The starting design was a 65-residue minibinder of four helices, set against a largely helical surface of a PD-(D/E)XK superfamily nuclease. All structures and binding effects described here were computed, not measured.

Target sequence: MFNHITHSFPTIVQENTENGRFYVTPNGQKYPSITTILSAESKDGIDAWRKKVGDAHADKISRNAATRGTAVHAIIEKYLNNEDVSRESIMPNAKSLFIRMKPELHKLNNIHCLEQRLYSHELGLAGTVDCIAEHDGVLSVIDFKTSAKIKKVEYIKNYFMQGAAYSKMFYDMTSVKIDKVVILIGVDESNFCQTMIENPWNHIVDLKRCIENYHRGKRNGN

Starting binder: MTEEEISKRRKEIEEEYLRTGDTKKYLRDMRELYDEAESKETKEDILEYVFEFLYDLGLGEYIIR

Computed backbone of the complex, before any changes:
């Protein structure tokens, strides 16, 4: 059973647009999501690929991993909320990945939030964090992923920038500092969960550069 | 290009990304490689690599409609 720590978070409204995901803060400020910021540099490249292969074909290839990832996230969220997941109707491969990830989930406790909307006025940014909890007794931003293959750190640099953003947002909203980001990856081709740990402050400069590039692109008609 | 040449070139593109972090160049170079592939099967493999790469960057929500 997981212990939960109660926070009083204000209402933050999500708005999905053709230009990305945005959030409206309690005082009416509208901020882009961290994923909107991170995707902006890649938008033209992604659009070019979709145009080349056709949207239907691109969607088909994307959907397999996304559907499994969504299913695994849902199981993890229920599990961390102390719900009984043993009777869930679950895709066999999502169930397998959850089982591999479960020993690493047991290193979590004292859960501050799950699927929580956060923002930072200083960064002009918002997002929804997967989990903030103690990992091996240390307060951490925790993100859950699935992957076909074992991942190198360089492929997941955006995950660490997301962790930096969520650490800053949480600090701005609660005054509680988080110096640890944990990425838990359920890997199809192996019998274990890949765990990646980083200090979010190592990624603040890169995060701020991405934010600046996003805003520069908007001023130039992007 | 042969399948062996495609595989070698893809790995070169991946290694360059690991050194530089240049997502724009990766996406462009992989698109050029897609055009050089002769079989539909090889083109599909390249596309799967590209979309897995995007998903790994956390851009899955952006590429799914």
């Amino acid at each position: 059973m997981f212990n939960h720590i109660t926070h009083s978070f204000p209402t933050i409204v999500q708005e999905n647009t053709e230009n990305g995901r945005f959030y409206v803060t309690p005082n009416g400020q509208k901020y882009p999501s961290i994923t909107t910021i991170l995707s902006a540099e890649s938008k033209d490249g992604i659009d070019a690929w979709r145009k080349k292969v056709g949207d239907a074909h691109a969607d088909k290839i994307s959907r397999n991993a996304a559907t499994r990832g969504t299913a695994v996230h849902a199981i993890i969220e229920k599990y961390l909320n102390n719900e009984d997941v043993s009777r869930e109707s679950i895709m066999p491969n999502a169930k397998s990945l959850f089982i591999r990830m479960k020993p690493e989930l047991h290193k979590l406790n004292n859960i501050h939030c799950l699927e929580q909307r956060l923002y930072s006025h200083e960064l002009g940014l918002a997002g929804t964090v997967d989990c903030i909890a103690e990992h091996d007794g240390v307060l951490s931003v925790i993100d859950f992923k699935t992957s076909a293959k074992i991942k190198k750190v360089e492929y997941i640099k955006n995950y660490f920038m997301q962790g930096a953003a969520y650490s800053k947002m949480f600090y701005d909203m609660t005054s509680v500092k988080i110096d640890k980001v944990v990425i838990l990856i359920g890997v199809d081709e192996s019998n274990f969960c890949q765990t990646m740990i980083e200090n979010p402050w190592n990624h603040i400069v890169d995060l701020k550069r991405c934010i600046e590039n996003y805003h520069r692109g908007k001023r130039n008609g992007n | 290009m042969t399948e062996e040449e495609i595989s070698k070139r893809r790995k070169e593109i991946e290694e360059e990304y690991l050194r530089t972090g240049d997502t724009k160049k990766y996406l462009r170079d992989m698109r050029e490689l897609y055009d050089e592939a002769e079989s539909k099967e090889t083109k599909e493999d390249i596309l799967e690599y590209v979309f897995e790469f995007l998903y790994d960057l956390g851009l899955g929500e952006y590429i799914i409609r």

The binder's second and third helices gathered around target Trp49. The third also ran past target Ile61 toward a lysine-rich loop, while the fourth lay against target Ser39 and Ile46. Each variant was built on the current lead, initially this design.

The first variant combined Phe51Gln and Glu61Asp. In helix 3, Phe51 had rested against target Ala58, Ile61 and Ser62; in helix 4, Glu61 had salt-bridged to target Arg21 and hydrogen-bonded to Thr35. Introducing the pair lowered predicted affinity. No reliable bound arrangement emerged, so losing the aromatic packing was only a plausible cause, and neither change could be singled out.

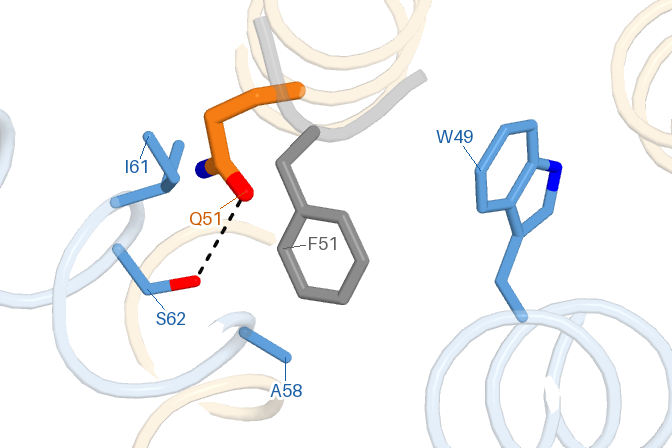
Phe51Gln near target Trp49, Ala58, Ile61 and Ser62, with the old side chain gray, the new one orange and target residues blue. Throughout, dashed lines are the polar contacts of just the one model drawn; only those that persist from model to model count as bonds in the text.

Asp56Asn neutralized a helix 3 residue that had paired with target Lys151 and made a backbone hydrogen bond to Tyr159. This variant was expected to bind on par with the current lead and was not kept. Asn56 hydrogen-bonded to target Lys145 and Thr146 and leaned on Tyr159, perhaps just offsetting the lost salt bridge.

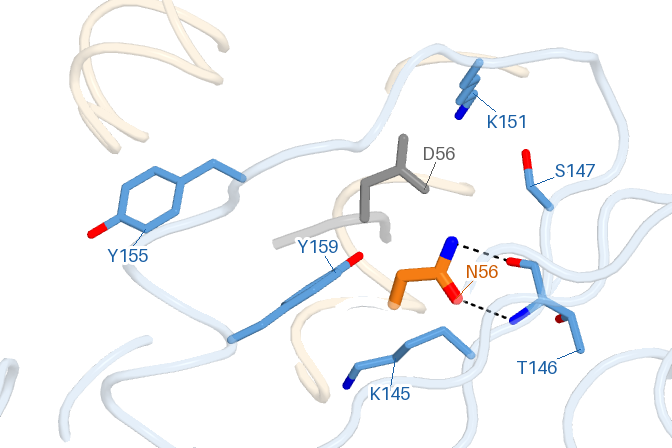
Asp56Asn with target Lys145, Thr146, Lys151 and Tyr159.

Next, Phe53Glu was paired with Glu61Asp. Phe53, in helix 3, had lacked a steady partner, while Glu61 had held target Arg21 and Thr35. Modelled engagement intensified, making this the current lead. Glu53 formed a salt bridge with target Lys151, whereas Asp61 only grazed Arg21. The new charge pair was an appealing explanation, though this variant could not separate the two changes.

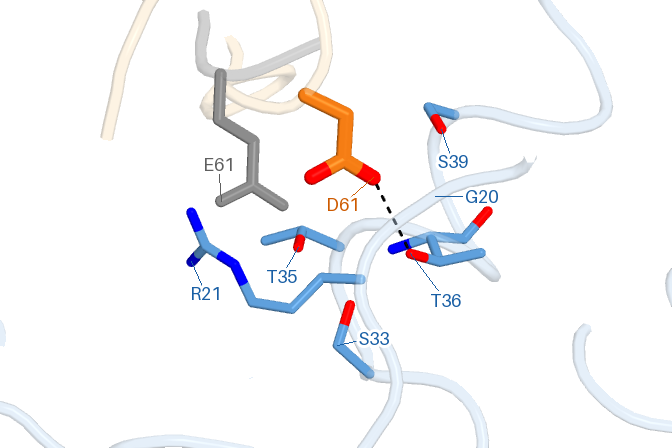
Glu61Asp with target Arg21, Thr35 and Ser39.

Glu53Ala then removed the carboxylate facing target Lys151. The change reduced predicted affinity. Ala53 made no lasting contact, supporting the idea that an acid here contributed by meeting the lysine's positive charge.

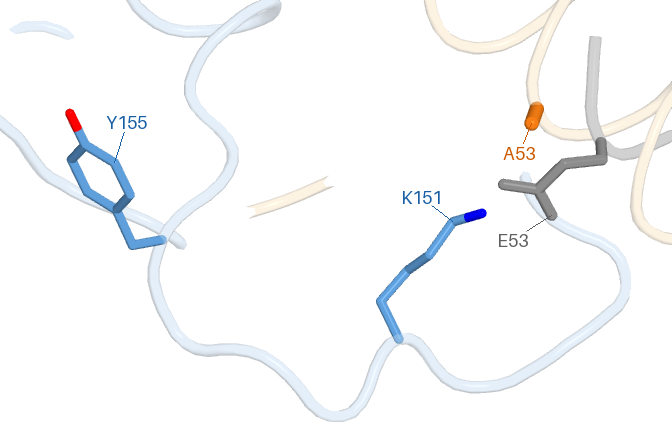
Glu53Ala beside target Lys151 and Tyr155.

Glu44Ile replaced a helix 3 residue that had hydrogen-bonded to target His57. The variant was predicted to bind far more weakly than the current lead. Ile44 found no stable partner, probably because a shorter, nonpolar side chain could not replace that polar link.

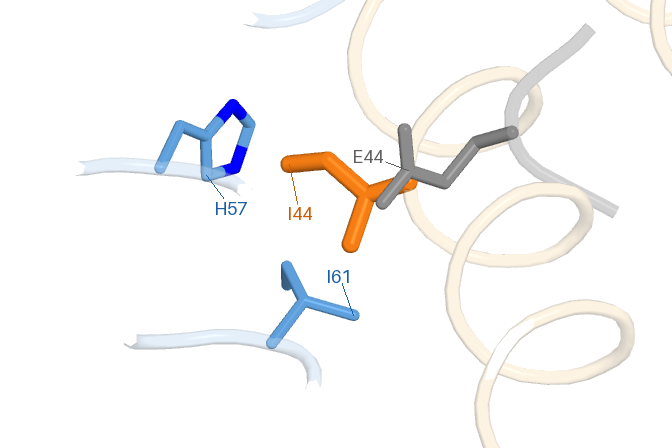
Glu44Ile near target His57 and Ile61.

Asp56Asn was tried again, now in a design where Asp56 touched target Ser147 as well as Lys151 and Tyr159. Computed engagement strengthened, and the change was carried forward. Asn56 again contacted target Lys145, Thr146 and Tyr159, and binder Glu53 and Leu57 also settled against that tyrosine. With Glu53 now serving target Lys151, giving up the aspartate's charge may have cost less than before.

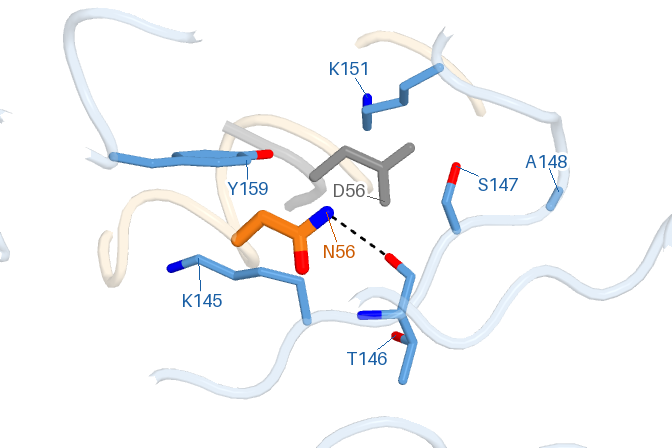
Asp56Asn among target Lys145, Thr146, Ser147, Lys151 and Tyr159.

Leu57Pro altered the end of helix 3, where leucine had lain against target Asn158 and Tyr159 and made a backbone hydrogen bond to Gln162. Introducing proline sharply lowered predicted affinity. Pro57 merely brushed target Lys145 and Tyr159, and binder Glu53 lost its hold on that tyrosine. Proline lacks a backbone NH and likely distorted this turn.

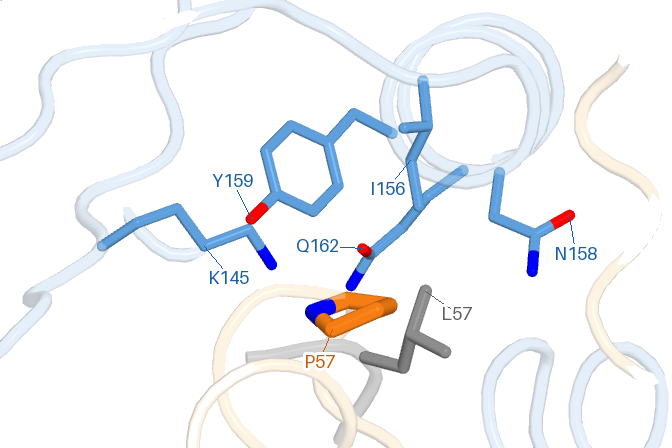
Leu57Pro with target Lys145, Asn158, Tyr159 and Gln162.

Leu27Trp and Ile63Ser came together. Leu27, in helix 2, had contacted target Gly45 and Trp49; Ile63, in helix 4, had met target Ile46, Arg50 and Ser62. The variant was expected to show much weaker binding. The binder shifted, with Trp27 against target Ser42 and Gly45 and Ser63 making a backbone hydrogen bond to target Arg21. Added bulk, lost hydrophobic packing or both could have displaced it.

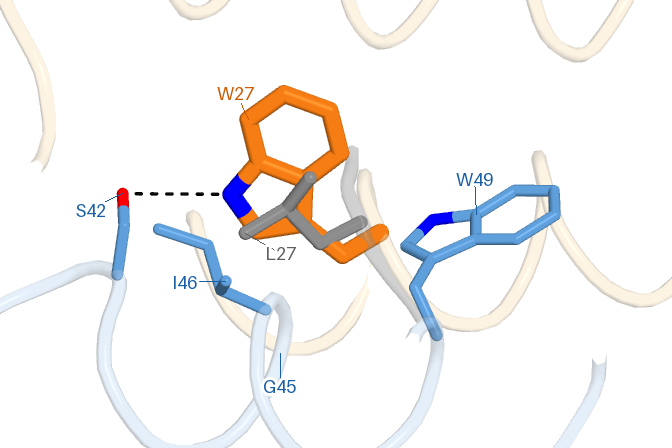
Leu27Trp near target Ser42, Gly45, Ile46 and Trp49.

Leu47Ile reshaped a helix 3 side chain nestled among target Trp49, Val53, His57 and Ile61. Predicted engagement stayed about the same, and leucine was retained. Ile47 reached only target Val53 and Ile61, but binder Ile46 picked up target Trp49, possibly compensating.

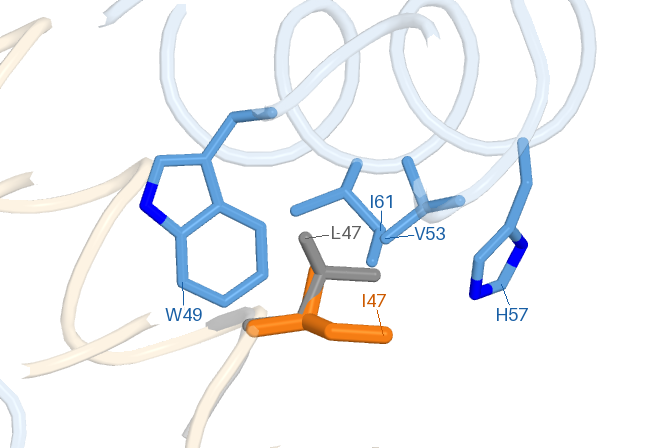
Leu47Ile among target Trp49, Val53, His57 and Ile61.

Thr23Val took the hydroxyl from a helix 2 residue that had hydrogen-bonded to target Asn158. The change roughly preserved computed affinity and was not adopted. Val23 only skimmed target Ser42 and Asn158, suggesting that this hydrogen bond added little.

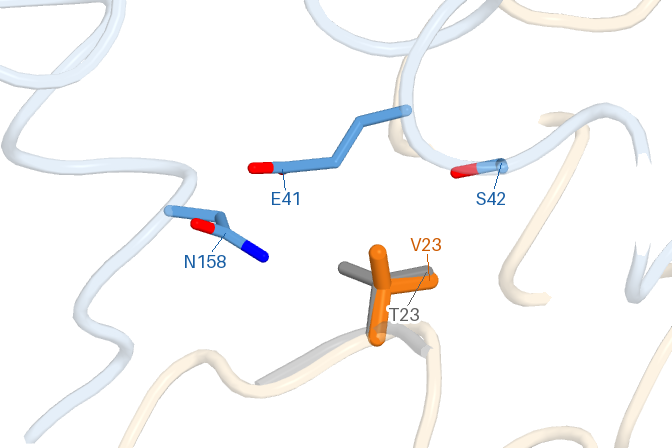
Thr23Val near target Glu41, Ser42 and Asn158.

Gly21His added a side chain to the loop after helix 1, where glycine had made a backbone hydrogen bond to target Asn158. The variant was predicted to bind far more weakly. His21 contacted target Lys157 and hydrogen-bonded to Asn158 and Asp206, while binder Tyr55 lost its bond to target Thr70. These contacts did not readily explain the drop; the loop may have needed glycine's backbone freedom.

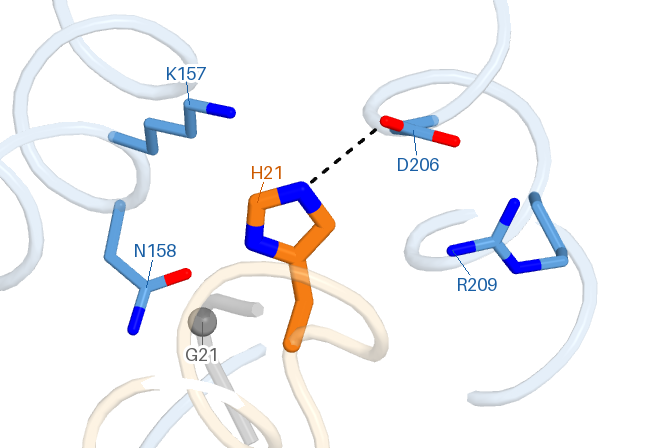
Gly21His with target Lys157, Asn158 and Asp206.

Asn56Tyr put a ring where the amide had met target Lys145, Thr146 and Tyr159. Modelled engagement waned markedly. Tyr56 still touched all three, but binder Gly21, Glu53 and Tyr55 each lost an interaction, as though its bulk had disturbed the surrounding fit.

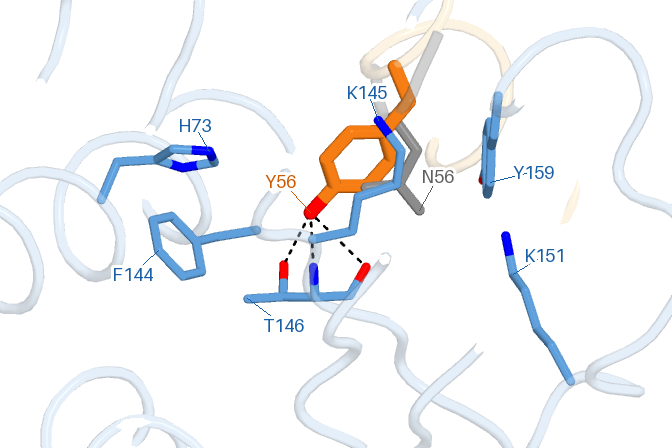
Asn56Tyr among target Lys145, Thr146 and Tyr159.

Asp45Glu lengthened a helix 3 acid that had no consistent target contact. Introducing it raised predicted affinity, and it joined the current lead. Glu45 had no consistent partner either, so the contacts left the gain unexplained.

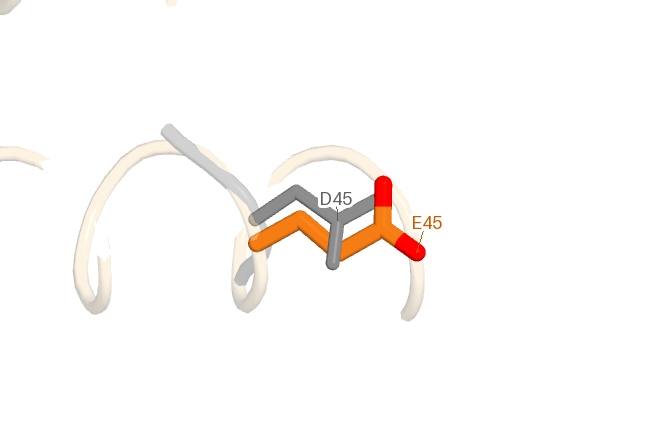
Asp45Glu, with no target residue near enough to draw.

Lys24Arg changed a helix 2 residue that had lightly touched target Glu41. Binding was expected to match the current lead, and lysine stayed. Arg24 hydrogen-bonded to the backbone of target Glu41 and paired with Asp44, but the cost of shedding water may have cancelled the benefit.

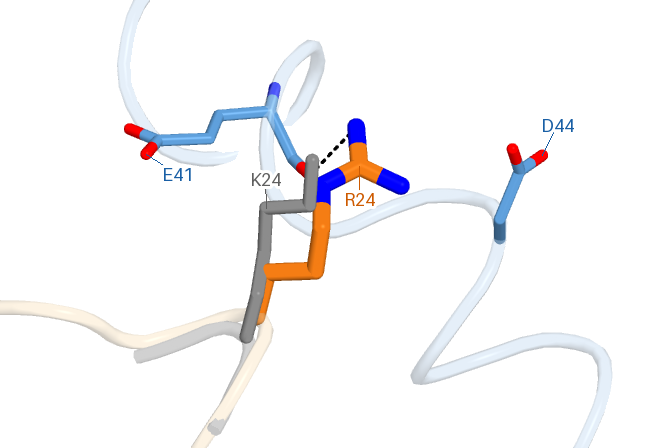
Lys24Arg beside target Glu41 and Asp44.

Leu57Asn placed a polar group where leucine had contacted target Asn158, Tyr159 and Gln162. Computed engagement weakened. Asn57 kept the backbone bond to target Gln162 and hydrogen-bonded to Asn158, but no longer covered Tyr159. As with proline, losing leucine's hydrophobic packing probably mattered.

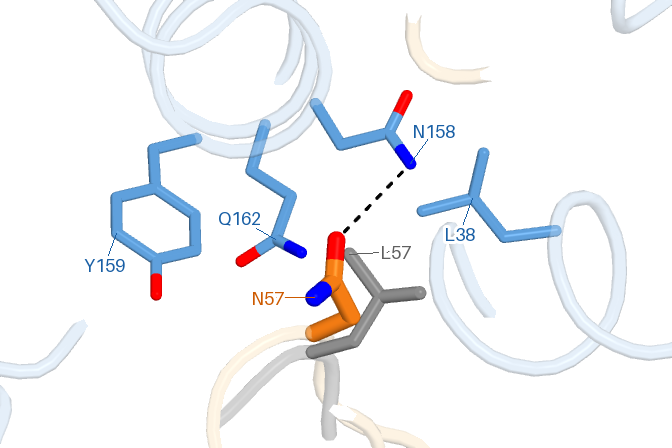
Leu57Asn with target Asn158, Tyr159 and Gln162.

Tyr49Leu exchanged a helix 3 ring that had rested on target Lys149. The change increased predicted affinity and was kept. Leu49 maintained that contact, binder Glu45 gained a salt bridge to the same lysine, and binder Glu52 met target Ala148. The smaller side chain may have let the target loop settle closer, outweighing the approach of positively charged binder Arg10 to that lysine.

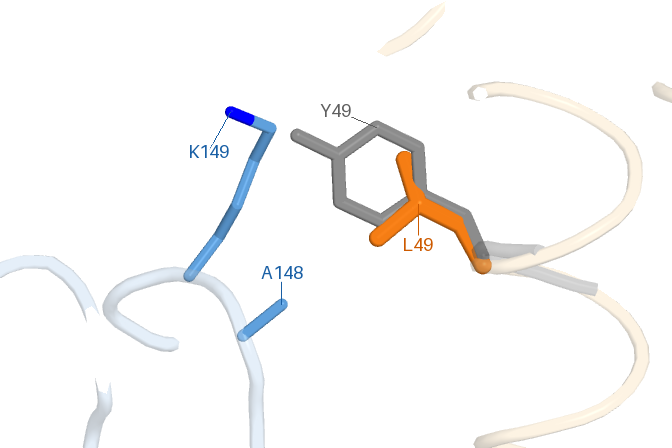
Tyr49Leu beside target Ala148 and Lys149.

That variant was the best overall, carrying Asp45Glu, Tyr49Leu, Phe53Glu, Asp56Asn and Glu61Asp. It was predicted to bind far better than the starting design, with a confidently modelled interface.

Final binder: MTEEEISKRRKEIEEEYLRTGDTKKYLRDMRELYDEAESKETKEEILELVFEELYNLGLGDYIIR

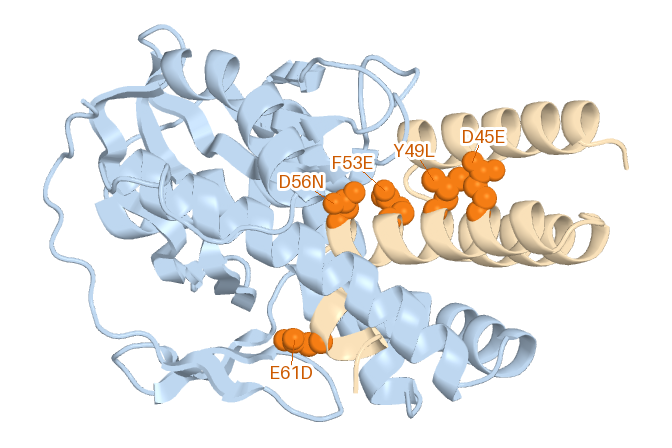
The final complex, with the target pale blue, the binder pale orange and side chains differing from the start as orange spheres.

Taken together, the predictions favored a hydrophobic face, with binder Leu27, Leu47, Phe51 and Ile63 covering the region around target Ile46, Trp49 and Ile61. Position 47 tolerated isoleucine; the other three were changed only in double variants. Toward the target's lysine-rich loop, they favored glutamates at binder positions 45 and 53, leucine at 49 and, in the design carrying Glu53 and Asp61, a compact neutral amide at 56. They also favored keeping binder Glu44 for target His57, binder Leu57 for target Tyr159, and glycine at 21.

The changes to avoid, by these predictions, were rings at binder positions 21 or 56, proline or asparagine at 57, and nonpolar replacements for the acids at 44 and 53. Extra hydrogen bonds alone were a poor guide to better computed binding.